Side-chain replacements in a minibinder against a MarR family regulator

The target is a MarR family transcriptional regulator from Pseudomonadota.

Target sequence: MSEKPPAASFYSGDCYDPGTSIGYQILQLGTLIRREVDVRMAAHDLTDAQWKPLFMLSIGRAETAHELARVLDCDAGAITRMLDRLEAKGLLERVRSETDRRVVHLRLTDAGRTAAAVVPHVLAEAHNDLFAGFSHDEWMQLRDFITRLIANTNRFAPGRPAA

Starting minibinder: GVNVIELIEAIPGMRFIDREESDEQIANFINDEGDLIVQAALSKVDILYLGVRPADESGWTIYGIDANDPELLELTEESIEEFANQ

This is the structural model for those sequences.
Amino acid sequence: MSEKPPAASFYSGDCYDPGTSIGYQILQLGTLIRREVDVRMAAHDLTDAQWKPLFMLSIGRAETAHELARVLDCDAGAITRMLDRLEAKGLLERVRSETDRRVVHLRLTDAGRTAAAVVPHVLAEAHNDLFAGFSHDEWMQLRDFITRLIANTNRFAPGRPAA
Amino acid sequence: GVNVIELIEAIPGMRFIDREESDEQIANFINDEGDLIVQAALSKVDILYLGVRPADESGWTIYGIDANDPELLELTEESIEEFANQ
């Protein structure tokens, strides 16, 4: 009915080379992508502290200050400074919940929505440049491989939810 | 107005750690047991943000309270911890 594949044997402690380790390469790639995205966003006058919250709000990944802080992994001081700056720039507004006074809803202004609309295009362009020379099938295979690797992390800590 | 350090230090079992140099209304606290970190941050729109985190974790639970709400004076370590568990 169900099978559980055995662990692979692609790596050996006797000759482990970080230069060919997929895990290490993924971390390096992530750093390079982040740096490039930050450079491109800056060309649109969007700092790291601006485009990430605007984007998360625009796509519905957060609607409250708590949810935004969780998605961005920041503390109360960081969220306070971030929201104060964005509101001072006229990009969002804070609205108290009518049903729970402890919930602070966040609403993008028209200017905030305009600024946020840039973000997916910058991200798409950067990622498409990264895949220069890849075929569509290669791109689909890589997505499948990464998805399968993420699923295999269940073996590290059974019952721990994926990040 | 509200002074975040005076407010949270009034709660039995909470101790001030430090504050941000750039904004004295952003301050950090720890409970007597040393296992609960609290950060209080007063926004420019009179919302007090409370961030709560177990000391051995990295994720924050954050909620906002109207700085003029009289229930602020009734905060306890237990009520703060209870919000973090929602």

All structures and effects on binding here are computed predictions, not measurements.

The first mutant is G59K/G64S. In the starting binder, our initial reference, loop residue G59 has no steady target contact, while G64 in strand 5 makes a backbone-to-backbone hydrogen bond with target R102. Predicted affinity rises, and the mutant becomes the reference. K59 grazes target R70 and D73, and S64 hydrogen-bonds to the R102 backbone. Elsewhere, binder I26 meets target R81, and binder E24 settles against target T80, near the like-charged D84. The gain may come from either replacement or from this wider adjustment.

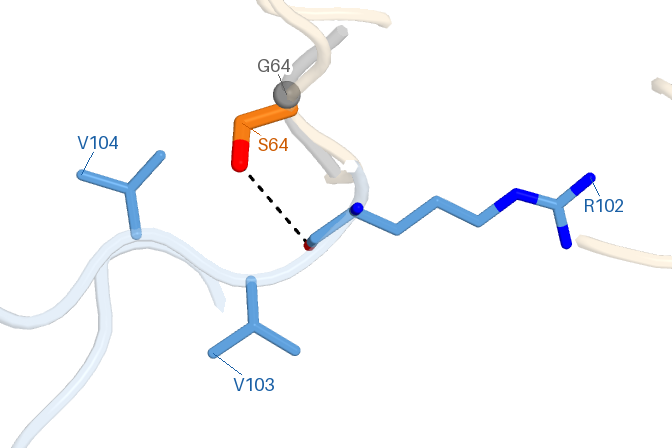
G64S beside target R102, V103 and V104, with the old residue gray, the new one orange and the target's residues blue. Throughout, dashed lines are the polar contacts of just the one model drawn; only those that persist from model to model count as bonds in the text.

Next is Q39R/E71Y. Q39 in strand 3 lies against target D75 and A76 and hydrogen-bonds to D75 and the backbone of A76 and G77; loop residue E71 forms salt bridges with target R101 and R102. This mutant is predicted to bind far worse and is dropped. It cannot be placed reliably on the target. Arginine may not reproduce glutamine's hydrogen bonds, and tyrosine lacks the charge for salt bridges, so either could be responsible.

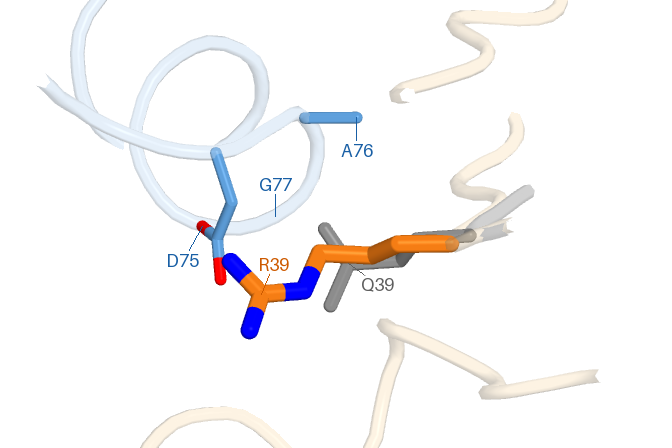
Q39R, laid onto the reference pose, with target D75, A76 and G77.

K44H changes a loop lysine that rests on target D84 and shares a backbone hydrogen bond with it. Predicted affinity falls, so K44 stays. The mutant's binding mode is uncertain, but a shorter, mostly neutral histidine is plausibly a poorer partner for an aspartate than a flexible, positive lysine.

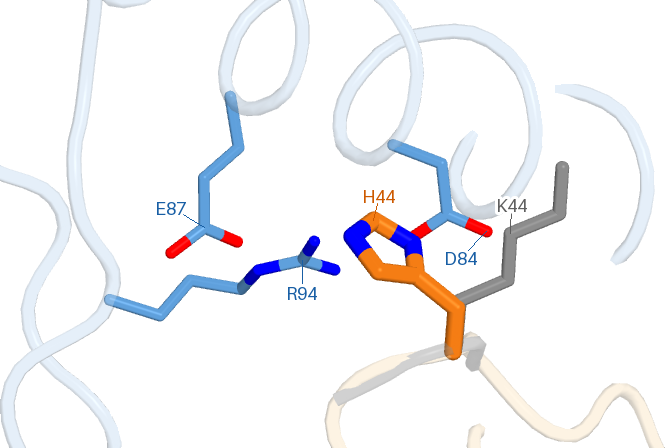
K44H with target D84, E87 and R94.

Q39M/I62T alters the hydrogen-bonding glutamine along with I62 in strand 5, which contacts target A69, D75 and A76 and has a backbone hydrogen bond to H66. The pair underperforms badly in silico and is discarded. No dependable complex emerges. Methionine lacks glutamine's amide, and threonine offers less nonpolar surface than isoleucine, so both could loosen the hold around target A76.

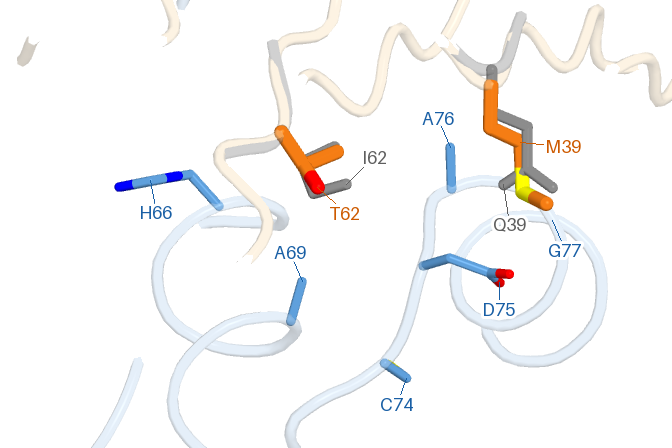
Q39M/I62T, laid onto the reference pose, with target H66, A69, D75, A76 and G77.

In I62L/F83M, the same isoleucine changes together with F83 of helix 2, which leans on target R102. Predicted affinity is much lower, and the reference stands. The model finds no convincing placement. Leucine keeps the size of isoleucine but moves its branch and is less suited to a strand, while methionine gives up a flat ring against the arginine. Either difference could matter.

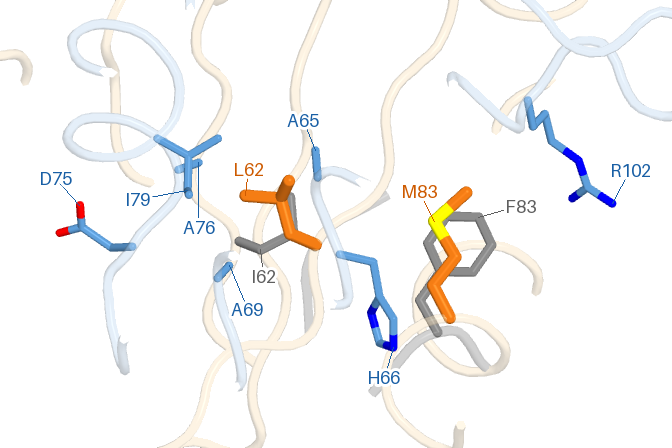
I62L/F83M with target H66, A69, D75, A76, I79 and R102.

A41V adds two methyl groups to a strand 3 alanine that sits against target A76 and T80. Predicted affinity falls sharply, and alanine is retained. There is no trustworthy pose to inspect, but this replacement acts alone. The strand probably approaches the target helix too closely here to admit a branched side chain.

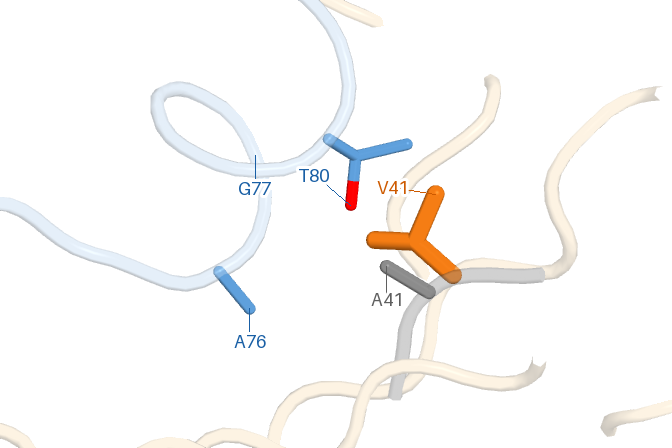
A41V with target A76, G77 and T80.

E24Y replaces the loop glutamate that touches target T80 and lies near D84. It outperforms the reference in silico and is carried forward. Y24 spreads across target T80, R81 and D84 and hydrogen-bonds to D84, although binder I26 loses contact with R81 and binder E71 loses its salt bridge to target R102. The likely benefit is twofold: repulsion between two acids disappears, and a broad ring with a hydroxyl donor covers the helix surface.

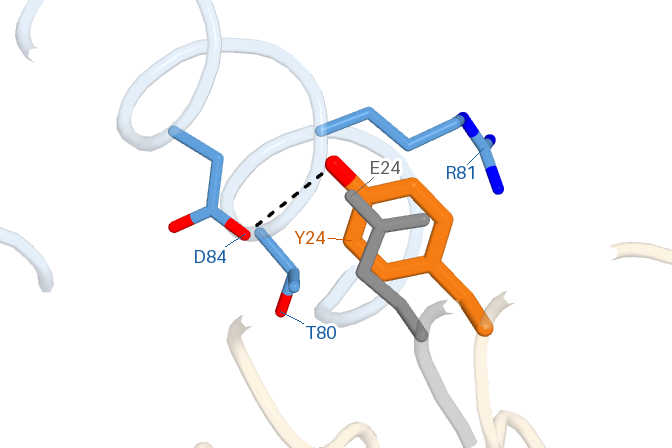
E24Y with target T80, R81 and D84.

D35T/E74D involves a loop aspartate and a helix 2 glutamate, neither in regular contact with the target. Predicted affinity is essentially unchanged, and the pair is not adopted. T35 and D74 also stay clear of the interface, which probably explains the indifference.

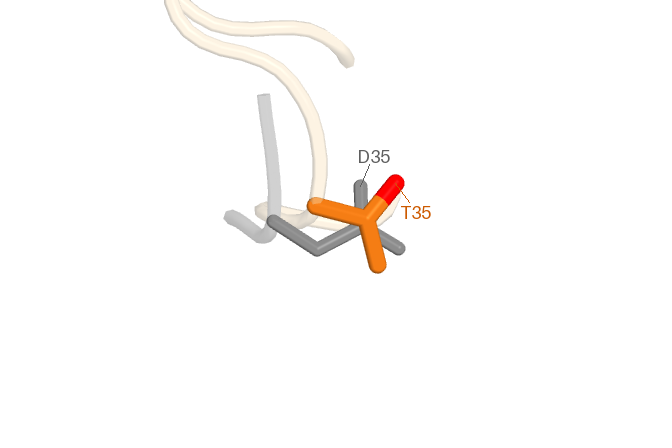
D35T, with no target residue near enough to draw.

Y24E/V45D returns the tyrosine on target T80, R81 and D84 to glutamate and changes a loop valine that brushes target D84, E87, R94 and R96. The mutant is predicted to bind much worse, so both residues stay as they were. Its position on the target is unresolved. Losing tyrosine presumably costs something, but the earlier design with E24 and V45 does dock. That points to D45 as an added liability, perhaps because it brings another acid toward target D84 and E87.

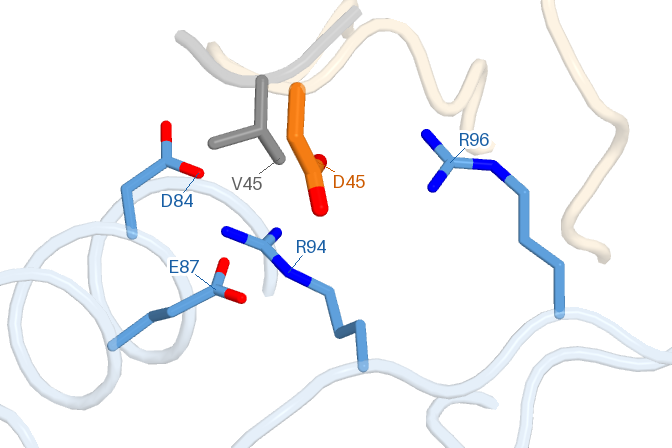
V45D with target D84, E87, R94 and R96.

L42W/I47R changes L42 in strand 3, which only skims target T80, and I47 in strand 4, which lies on target R94 and V104. A large fall in predicted affinity rules the pair out. Without a reliable complex, the cause is conjecture: tryptophan may be too bulky, or arginine may be unwelcome beside a nonpolar valine and another arginine.

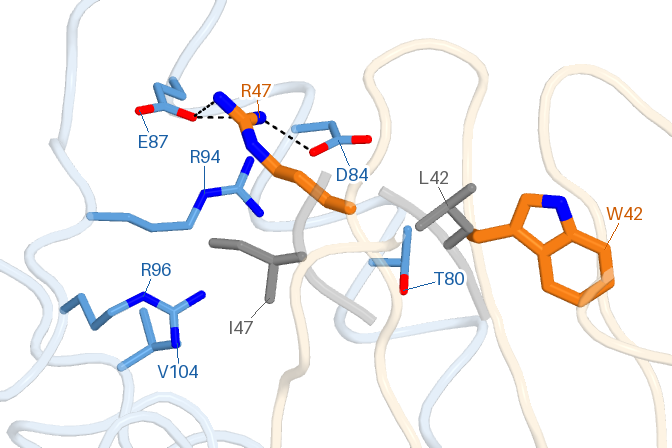
L42W/I47R with target T80, D84, E87, R94, R96 and V104.

D18S/T76V alters residues in strand 1 and helix 2 that have no consistent target partner. Predicted affinity is higher, making this the new reference. Neither new side chain engages the target. Elsewhere, binder S64 gains a backbone-to-backbone hydrogen bond with target V103, binder Q39 recovers one to target D75, and binder I62 shifts its packing from target A69 and D75 to H66. Direct contacts at the replaced positions do not explain the result; an effect on the binder's fold or seating is possible.

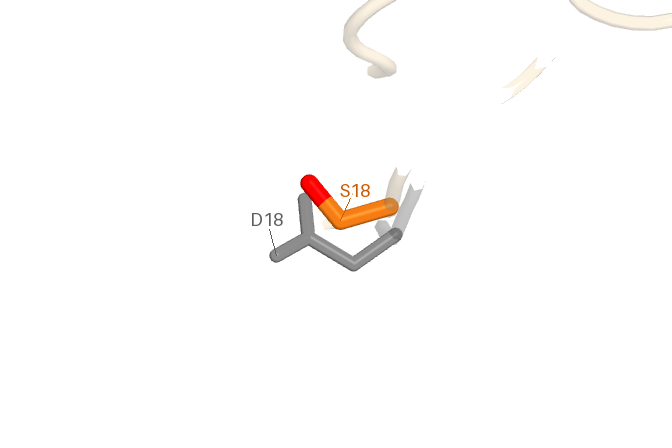
D18S, with no target residue close enough to show.

Both replacements in S64Y/D66W lie on strand 5. S64 pairs its backbone with target R102 and V103 and touches V104, while D66 rests on target R96 in a salt bridge. The mutant underperforms by a wide margin in silico and is set aside. Y64 keeps the R102 bond and V104 contact but loses the V103 bond, and W66 touches R96 without the charge pairing. Binder I47, Y49 and W60 also lose interactions with target V104, A65 and R70, respectively. Together, the two large rings may prevent the sheet from seating closely.

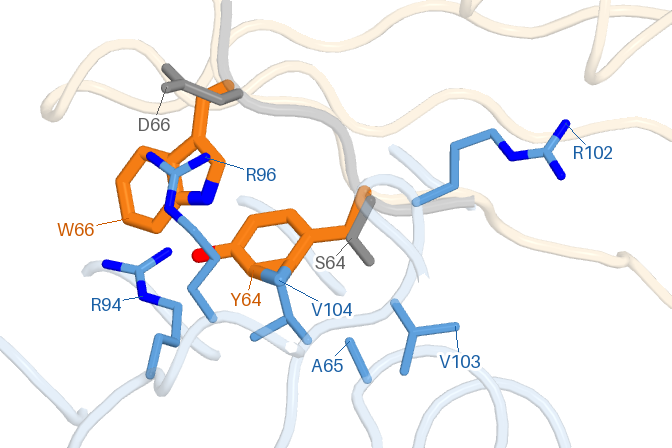
S64Y/D66W with target A65, R94, R96, R102, V103 and V104.

E20Q/Y24S changes two loop residues: E20, salt-bridged to target R81, and Y24, which covers target T80, R81 and D84. Predicted affinity is lower, and the reference is kept. Q20 still hydrogen-bonds to R81, but S24 makes no lasting contact. Losing the ring probably contributes, given the E24Y result, though neutralizing E20 may cost something too.

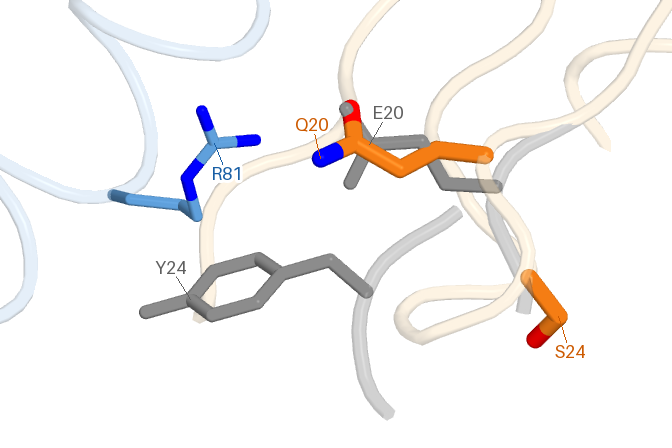
E20Q/Y24S beside target R81, with the old binder laid onto the new pose.

V45G/L75F replaces the loop valine, now lightly touching target D84, E87 and R94, and a helix 2 leucine lying against target R101 and R102. This mutant is predicted to bind worse and is not retained. G45 only grazes D84, while F75 contacts both arginines. Binder Y63 loses contact with target R102, and binder I62 regains target A69. Glycine may loosen the loop, or phenylalanine may disturb the packing around R102.

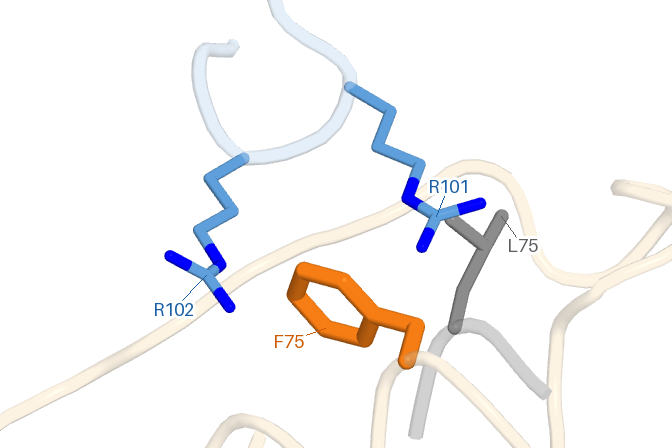
L75F with target R101 and R102.

S18A removes the hydroxyl from the strand 1 serine, which has no stable target contact. Predicted affinity stays about level, so S18 remains. Alanine makes no steady contact either. The hydroxyl thus seems dispensable, and the earlier gain from D18S/T76V more likely reflects the loss of aspartate, the new valine, or both.

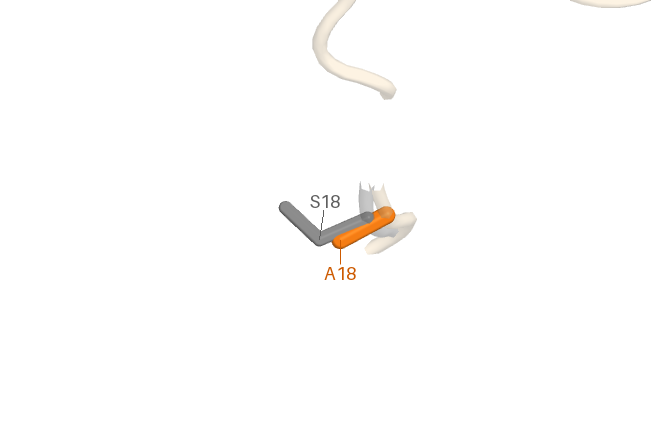
S18A, with no target residue within drawing range.

The best design overall carries D18S/E24Y/G59K/G64S/T76V. It is predicted to bind far better than the starting binder, with a confidently modelled interface.

Final sequence: GVNVIELIEAIPGMRFISREESDYQIANFINDEGDLIVQAALSKVDILYLGVRPADESKWTIYSIDANDPELLELVEESIEEFANQ

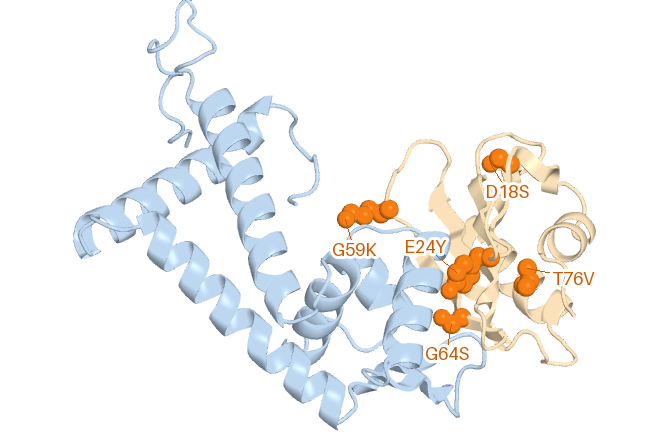
The final complex, with the target pale blue, the binder pale orange and side chains that differ from the start as orange spheres.

Along the target helix from A76 to D84, the predictions favor a close fit supported by hydrogen bonds. The clearest evidence, from single replacements in the binder, supports tyrosine at 24, a small alanine at 41 and lysine at 44. Paired replacements suggest keeping the amide of Q39 at the start of that helix and the nonpolar I47 and I62 against target V104 and A76, respectively. Binder Y49, never varied, covers target A65, I79, T80 and L83.

Around target R102 and V103, the predictions favor backbone pairing through a small residue such as serine at binder position 64, with Y63 and L75 against the arginine. Complementary charges complete the modelled interface: binder E20 meets target R81, D66 meets R96, D69 and E71 meet R101, E82 meets R102, and K59 meets D73. The computed results argue against extra bulk at binder position 41 and, less certainly because the changes come in pairs, against large rings at 64 and 66, a positive charge at 47, and an acid or glycine at 45.